A minibinder against a PepSY domain-containing protein from Stappiaceae

Target sequence: MTHSKTCRSVQTGLLASSILIGTGAVAIAQIQTGDTVGTSVSQIAHKLETSGYDIREIEVKNNRIEVDVLLDGTKLEIKVDPRSGEVIRVEID

Starting design: QNFFYSYEQIQIAISNLEKFGFTDITPLEDKDGMAFHATRNGKRYLAKADKDGNIKAFKDESLLQ

Co-folded model of the target and the binder:
């Protein structure tokens, strides 16, 4: 009695493909001091909006760019260094 | 007075606002520079630009009171 072969090609279910419609709600990273967000109003607004913030106000001042935002219902003020584009400070109301 | 400067500066600022996604842009009379009512992402803003047309500020109009 001779054992001649074994076929172990296994493939299972395939269908889970239906899940790729995942509503990939992406986790939103919080902006922190030291993060680079941009040096212009347009750059900063785009960065913050893609990070899940709603912009209430942006204003360029002498030594900083001030951004008032909402994140998940919380009002925040973000201050940005206009030269480096880095966040100097994040404050909650 | 400076009618040509105002017109061309306004058009440059409007172009920059449009590139950033503002629509329905209406110039305002503002002594501190160029200001506009404008819509973006379904919200109304007061936007400001400098004389070179660079966007310097925008604020949700509901916060103006």
């Amino acid at each position: 009695m001779t054992h001649s072969k074994t076929c172990r090609s296994v493939q299972t279910g395939l269908l889970a493909s239906s899940i790729l419609i995942g509503t990939g709600a992406v986790a939103i990273a919080q902006i922190q001091t030291g993060d680079t967000v941009g040096t212009s109003v347009s750059q900063i607004a785009h960065k913050l909006e893609t990070s899940g913030y709603d912009i209430r106000e942006i204003e360029v001042k002498n030594n900083r760019i001030e951004v008032d935002v909402l994140l998940d219902g919380t009002k925040l003020e973000i201050k940005v260094d206009p030269r480096s584009g880095e966040v100097i400070r994040v404050e909650i109301d | 007075q400076n009618f040509f400067y105002s017109y061309e500066q306004i058009q440059i600022a409007i172009s920059n606002l449009e590139k950033f996604g503002f629509t329905d842009i209406t110039p305002l009379e503002d002594k501190d520079g160029m200001a506009f009512h404008a819509t973006r992402n379904g919200k109304r803003y007061l936007a400001k630009a400098d004389k070179d047309g660079n966007i310097k500020a925008f604020k949700d109009e509901s916060l103006l009171q």

The 65-residue starting design laid its third strand alongside a target strand, with backbone hydrogen bonds from binder Lys56, Phe58 and Asp60 to target Val60, Ile58 and Arg56, respectively. Binder Phe20, Arg40, Ile55 and Phe58 also met a neighbouring target helix running from Val41 to Glu49. All structures and effects on binding were computed, not measured.

Every change below was made in the binder, on the current lead, which was initially the starting design.

Candidate 1. Gly53Leu altered a loop residue with no steady target contact. Predicted binding went down. Leucine made no steady contact either, so the interface did not explain the loss; the loop may need glycine's backbone freedom.

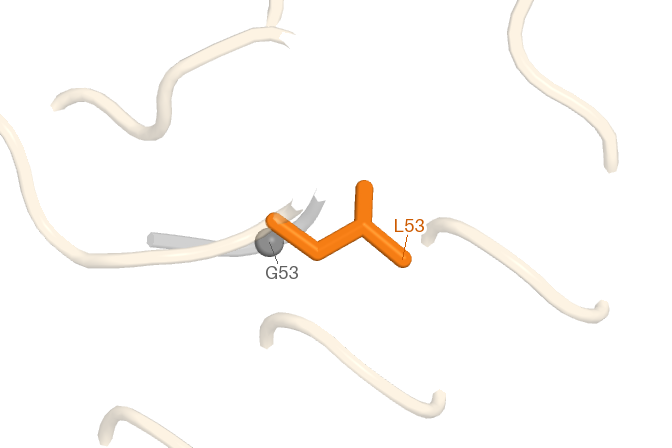
Gly53Leu, with the old binder laid onto the new pose, old residue gray and new orange; target residues, blue in close-ups, are too distant to appear. Throughout, dashed lines are the polar contacts of just the one model drawn; some don't hold up in repeat predictions, and the text doesn't count them.

Candidate 2. Ile55Trp replaced a loop residue touching target Val41, and Lys59His removed a third-strand salt bridge to target Glu57. The variant was a worse predicted binder than the current lead. The pose shifted: Trp55 met target Ile58 and Val60, His59 met target Arg56, and binder Lys56 lost target Val60. The bulky indole may have displaced the strand pairing.

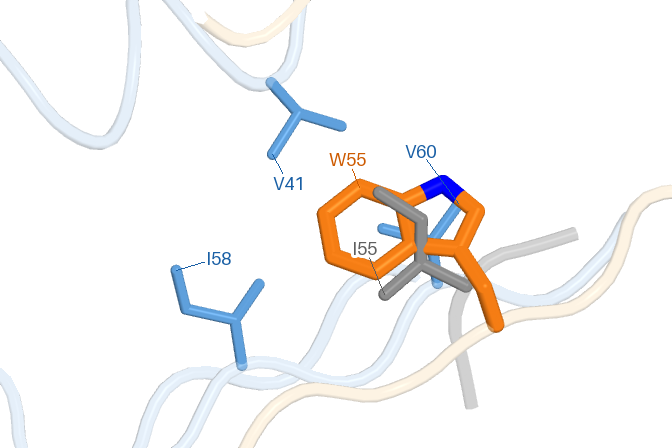
Ile55Trp with target Val41, Ile58 and Val60, the old binder laid onto the new pose.

Candidate 3. Lys56Tyr and Lys59Met replaced the lysines lying against target Val60 and Glu57. Per the model, binding moved downward. Tyr56 kept the backbone bond but lost the packing on Val60, while Met59 touched Glu57 without a salt bridge. Either loss could have mattered.

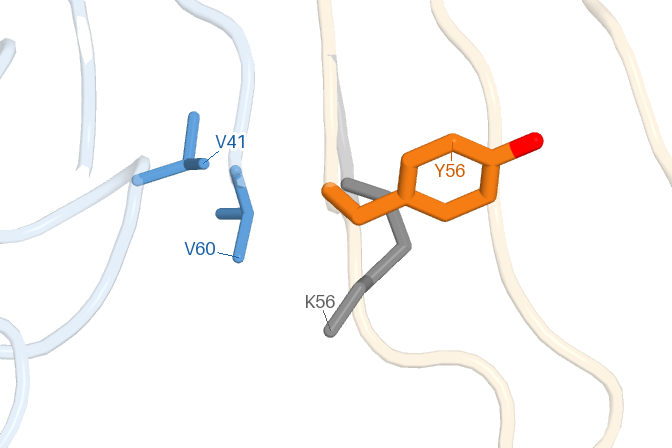
Lys56Tyr with target Val41 and Val60.

Candidate 4. Lys59Asn alone replaced the partner of target Glu57. The predicted direction for binding was downward. Asn59 still touched Glu57, but a neutral amide cannot form a salt bridge, suggesting that the charge pair helped in this pose.

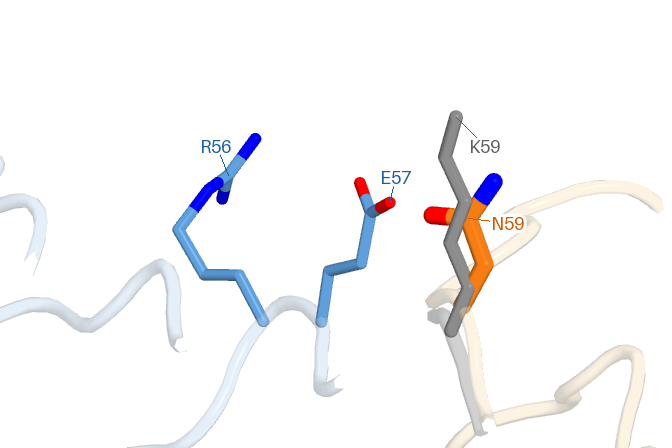
Lys59Asn with target Arg56 and Glu57.

Candidate 5. Arg40Gln removed a first-strand salt bridge to target Glu49, and Asp60Ser changed the residue paired with target Arg56. The variant was predicted to bind far worse than the current lead. It could not be placed reliably on the target. Both changes removed a charge near an opposite one, but their effects could not be separated.

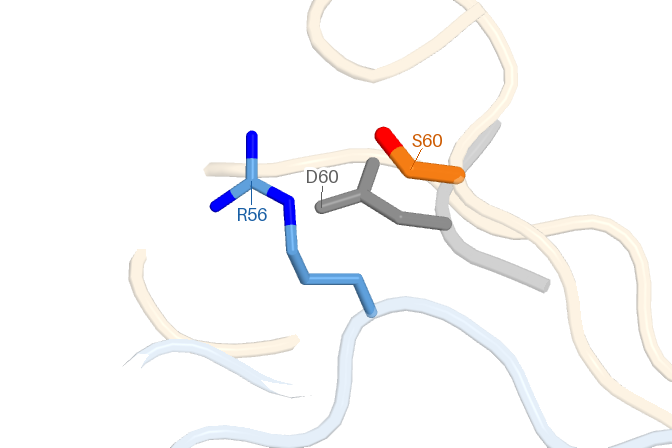
Asp60Ser with target Arg56.

Candidate 6. Asn41Ser changed a loop residue that grazed target Glu49, and Lys59Leu replaced the lysine bridging to target Glu57. Modelled binding stayed about level, and the current lead was kept. Ser41 remained marginal. In a shifted pose, Leu59 packed on target Arg56 and bonded to its backbone, while binder Phe20 moved onto target Val41 and Val60. These contacts may have offset the missing salt bridge.

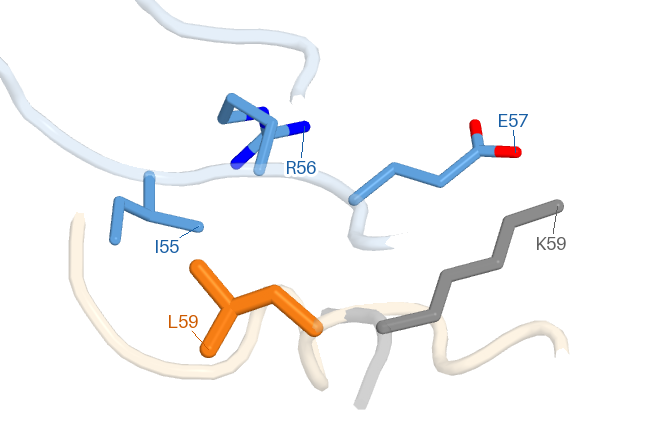
Lys59Leu with target Ile55, Arg56 and Glu57.

Candidate 7. Lys56Glu and Lys59Gln changed the residues facing target Val60 and Glu57. Predicted binding fell steeply. No dependable pose emerged. Removing positive charge and adding a carboxylate plausibly suited the target strand poorly, since it carries Glu57 and Glu59.

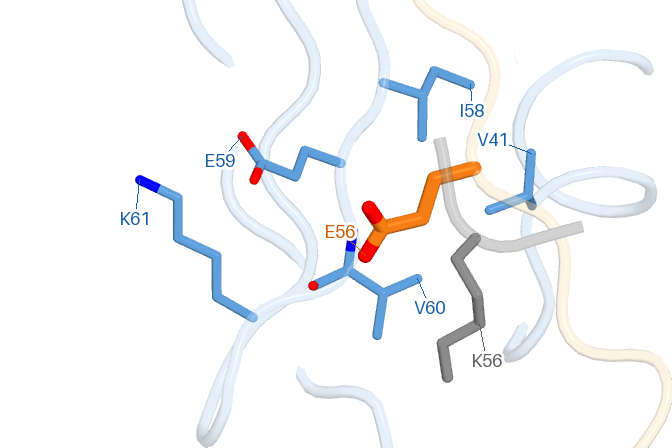
Lys56Glu with target Val41, Ile58, Glu59, Val60 and Lys61, the variant laid onto the earlier pose.

Candidate 8. Ala57Phe enlarged a third-strand residue touching target Glu59, and Phe58Lys replaced the ring packed among target Val41, Ala45, Ile55 and Ile58. The variant was a far worse predicted binder than the current lead. Its placement was uncertain. Burying a charge in that hydrophobic patch would be costly, though crowding at position 57 may have contributed.

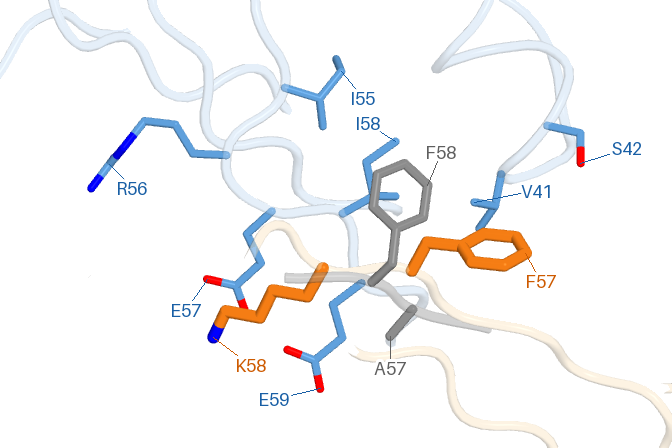
Phe58Lys and Ala57Phe with target Val41, Ser42 and Ile55 through Glu59, the variant laid onto the earlier pose.

Candidate 9. Tyr45Met replaced a second-strand residue hydrogen-bonded to the backbone of target Ile55, and Ala57Val changed the residue against target Glu59. Per the model, binding moved sharply downward. The complex was not confidently defined. Methionine lacks tyrosine's hydroxyl and valine needs more room than alanine, so either could have been responsible.

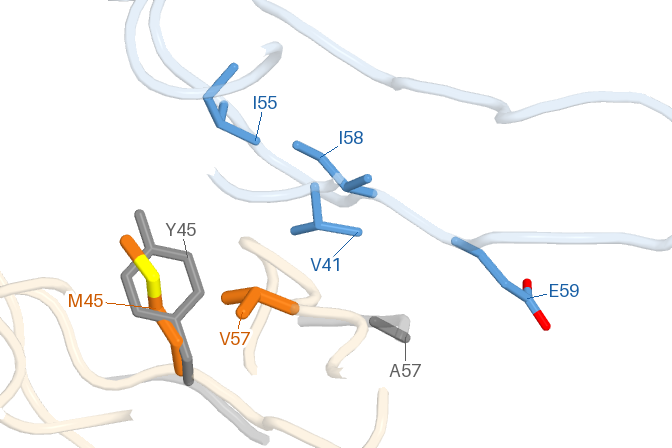
Ala57Val and Tyr45Met with target Val41, Ile55, Ile58 and Glu59, the variant laid onto the earlier pose.

Candidate 10. Ile55Glu and Lys56Glu changed the residues packed on target Val41 and Val60. The predicted direction for binding was strongly downward. No trustworthy pose was found. Adjacent carboxylates were probably poor partners for these valines on an already acidic face.

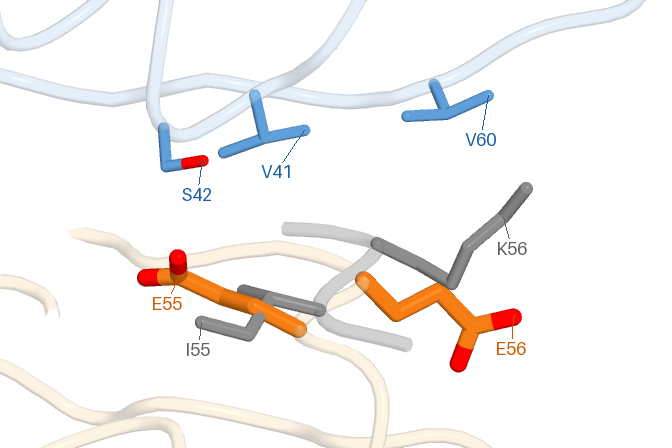
Lys56Glu and Ile55Glu with target Val41, Ser42 and Val60.

Candidate 11. Asn41Tyr enlarged the loop residue that only brushed target Glu49. The variant was expected to bind far worse than the current lead. It had no reliable placement, which so slight an original contact did not explain. The loop may accept small polar residues more readily than a ring.

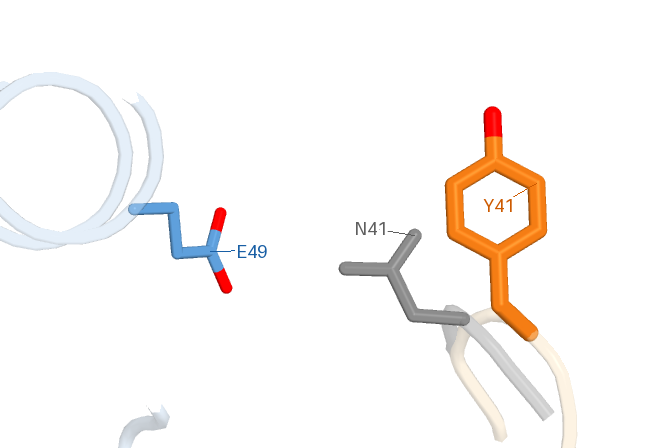
Asn41Tyr with target Glu49, the variant laid onto the earlier pose.

Candidate 12. Phe20Arg replaced a first-helix residue resting on target Ser42, Ala45 and His46, and Lys59Ser removed the bridge to target Glu57. Modelled binding moved far downward. The pose was unresolved. A charge against the target helix may have compounded the loss of the salt bridge.

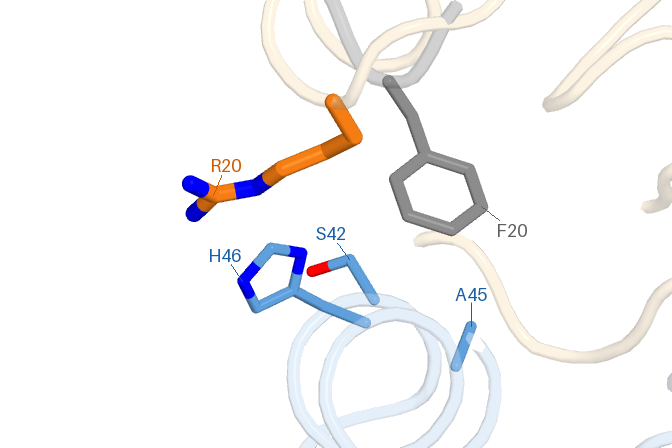
Phe20Arg with target Ser42, Ala45 and His46.

Candidate 13. Lys56Met changed the residue that packed on target Val60 and bonded to its backbone. Predicted binding went up, and this became the current lead. Met56 made the same contacts, so they did not explain the gain. An uncharged chain with lysine's flexibility probably sat more comfortably against valine.

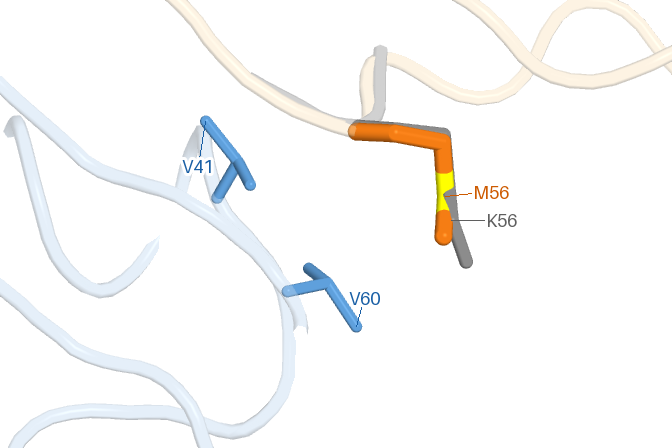
Lys56Met with target Val41 and Val60.

Candidate 14. Arg40Asn shortened the salt-bridge partner of target Glu49, and Ile55Leu reshaped the residue on target Val41. The variant was a far worse predicted binder than the current lead. Leu55 still touched Val41, but Asn40 scarcely reached Glu49. That lost contact was the likelier cause, and a new salt bridge from binder Lys43 to target Asp54 evidently did not compensate.

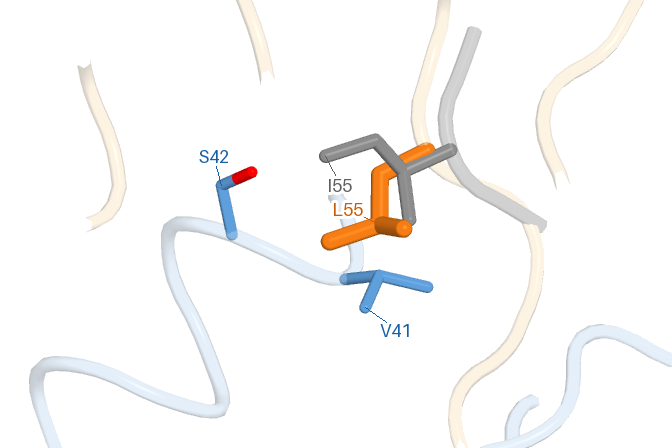
Ile55Leu with target Val41 and Ser42.

Candidate 15. Phe20Met replaced the ring then resting on target Ser42 and Ala45, and Asp60Glu lengthened the residue backbone-bonded to target Arg56. Per the model, binding moved upward, and both changes joined the current lead. Met20 packed on target Val41 and Ser42, while Glu60 kept the bond and added packing on Arg56. Binder Asn41 gained a hydrogen bond to target Glu49, although binder Ile55 lost target Val41. Methionine's flexibility, glutamate's reach or both may have helped.

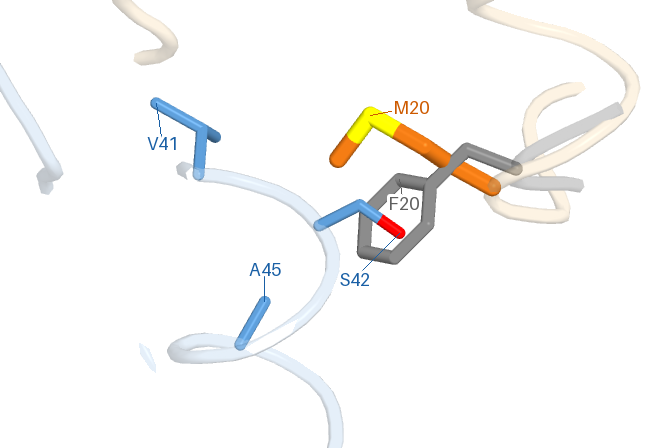
Phe20Met with target Val41, Ser42 and Ala45.

Candidate 16. Met20Gln put a polar chain of similar length in place of the residue on target Val41 and Ser42. Predicted binding dropped sharply. Gln20 kept Ser42 but lost Val41. As the only change, it strongly suggested that this position needed a hydrophobic side chain.

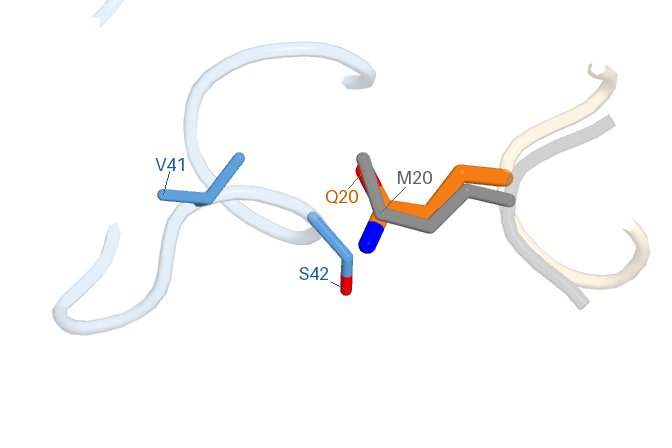
Met20Gln with target Val41 and Ser42.

Candidate 17. Arg40Tyr replaced the salt bridge to target Glu49, and Phe58Met replaced the ring among target Val41, Ala45, Ile55 and Ile58. The variant was a better predicted binder than the current lead and took its place. Tyr40 packed on Glu49, suggesting that a large side chain could serve there without a charge. Met58 kept the backbone bond and its packing partners except Ala45. Binder Tyr45 gained packing on target Ile55, and binder Ile55 regained target Val41. Neither change could be credited alone.

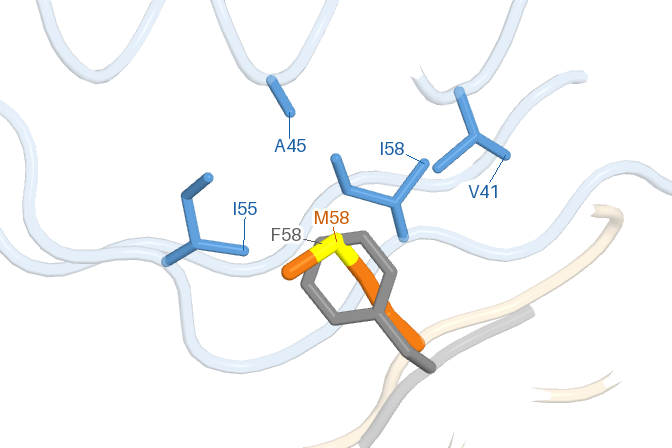
Phe58Met with target Val41, Ala45, Ile55 and Ile58.

The best design overall was candidate 17, carrying Phe20Met, Arg40Tyr, Lys56Met, Phe58Met and Asp60Glu. Its modelled interface was confident, and it was predicted to bind far better than the starting design.

Final sequence: QNFFYSYEQIQIAISNLEKMGFTDITPLEDKDGMAFHATYNGKRYLAKADKDGNIMAMKEESLLQ

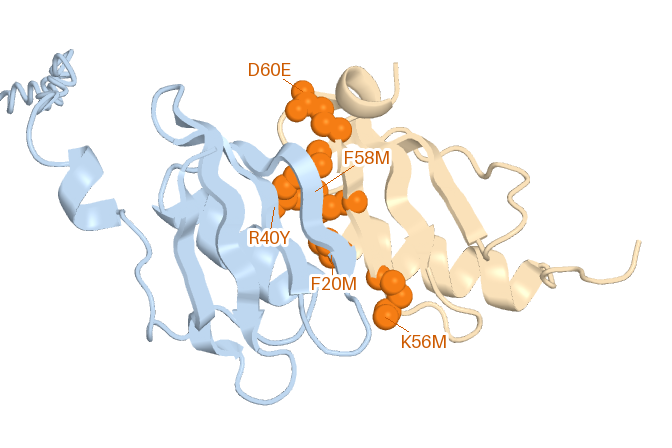
The final complex, with the target pale blue, the binder pale orange and side chains that differ from the start as orange spheres.

Against this target, the predictions favored a strand pairing binder positions 56, 58 and 60 with target Val60, Ile58 and Arg56, backed by hydrophobic packing around target Val41. Methionine suited binder positions 20, 56 and 58, with single-change evidence at 20 and 56. At the polar rim, they favored a large residue at binder position 40 reaching target Glu49, glutamate at 60 beside target Arg56, and lysine at 59 beside target Glu57, although that salt bridge was absent from the final model. Binder Tyr45, bonded to the backbone of target Ile55, was retained along with binder Ile55 and Ala57.

The predictions disfavored glutamine at binder position 20, tyrosine at 41, leucine at 53 and asparagine at 59. On the weaker evidence of paired changes, they also argued against charge at 20 or 58, glutamate or aromatic rings at 55 or 56, larger residues at 57, and neutral amides at 40.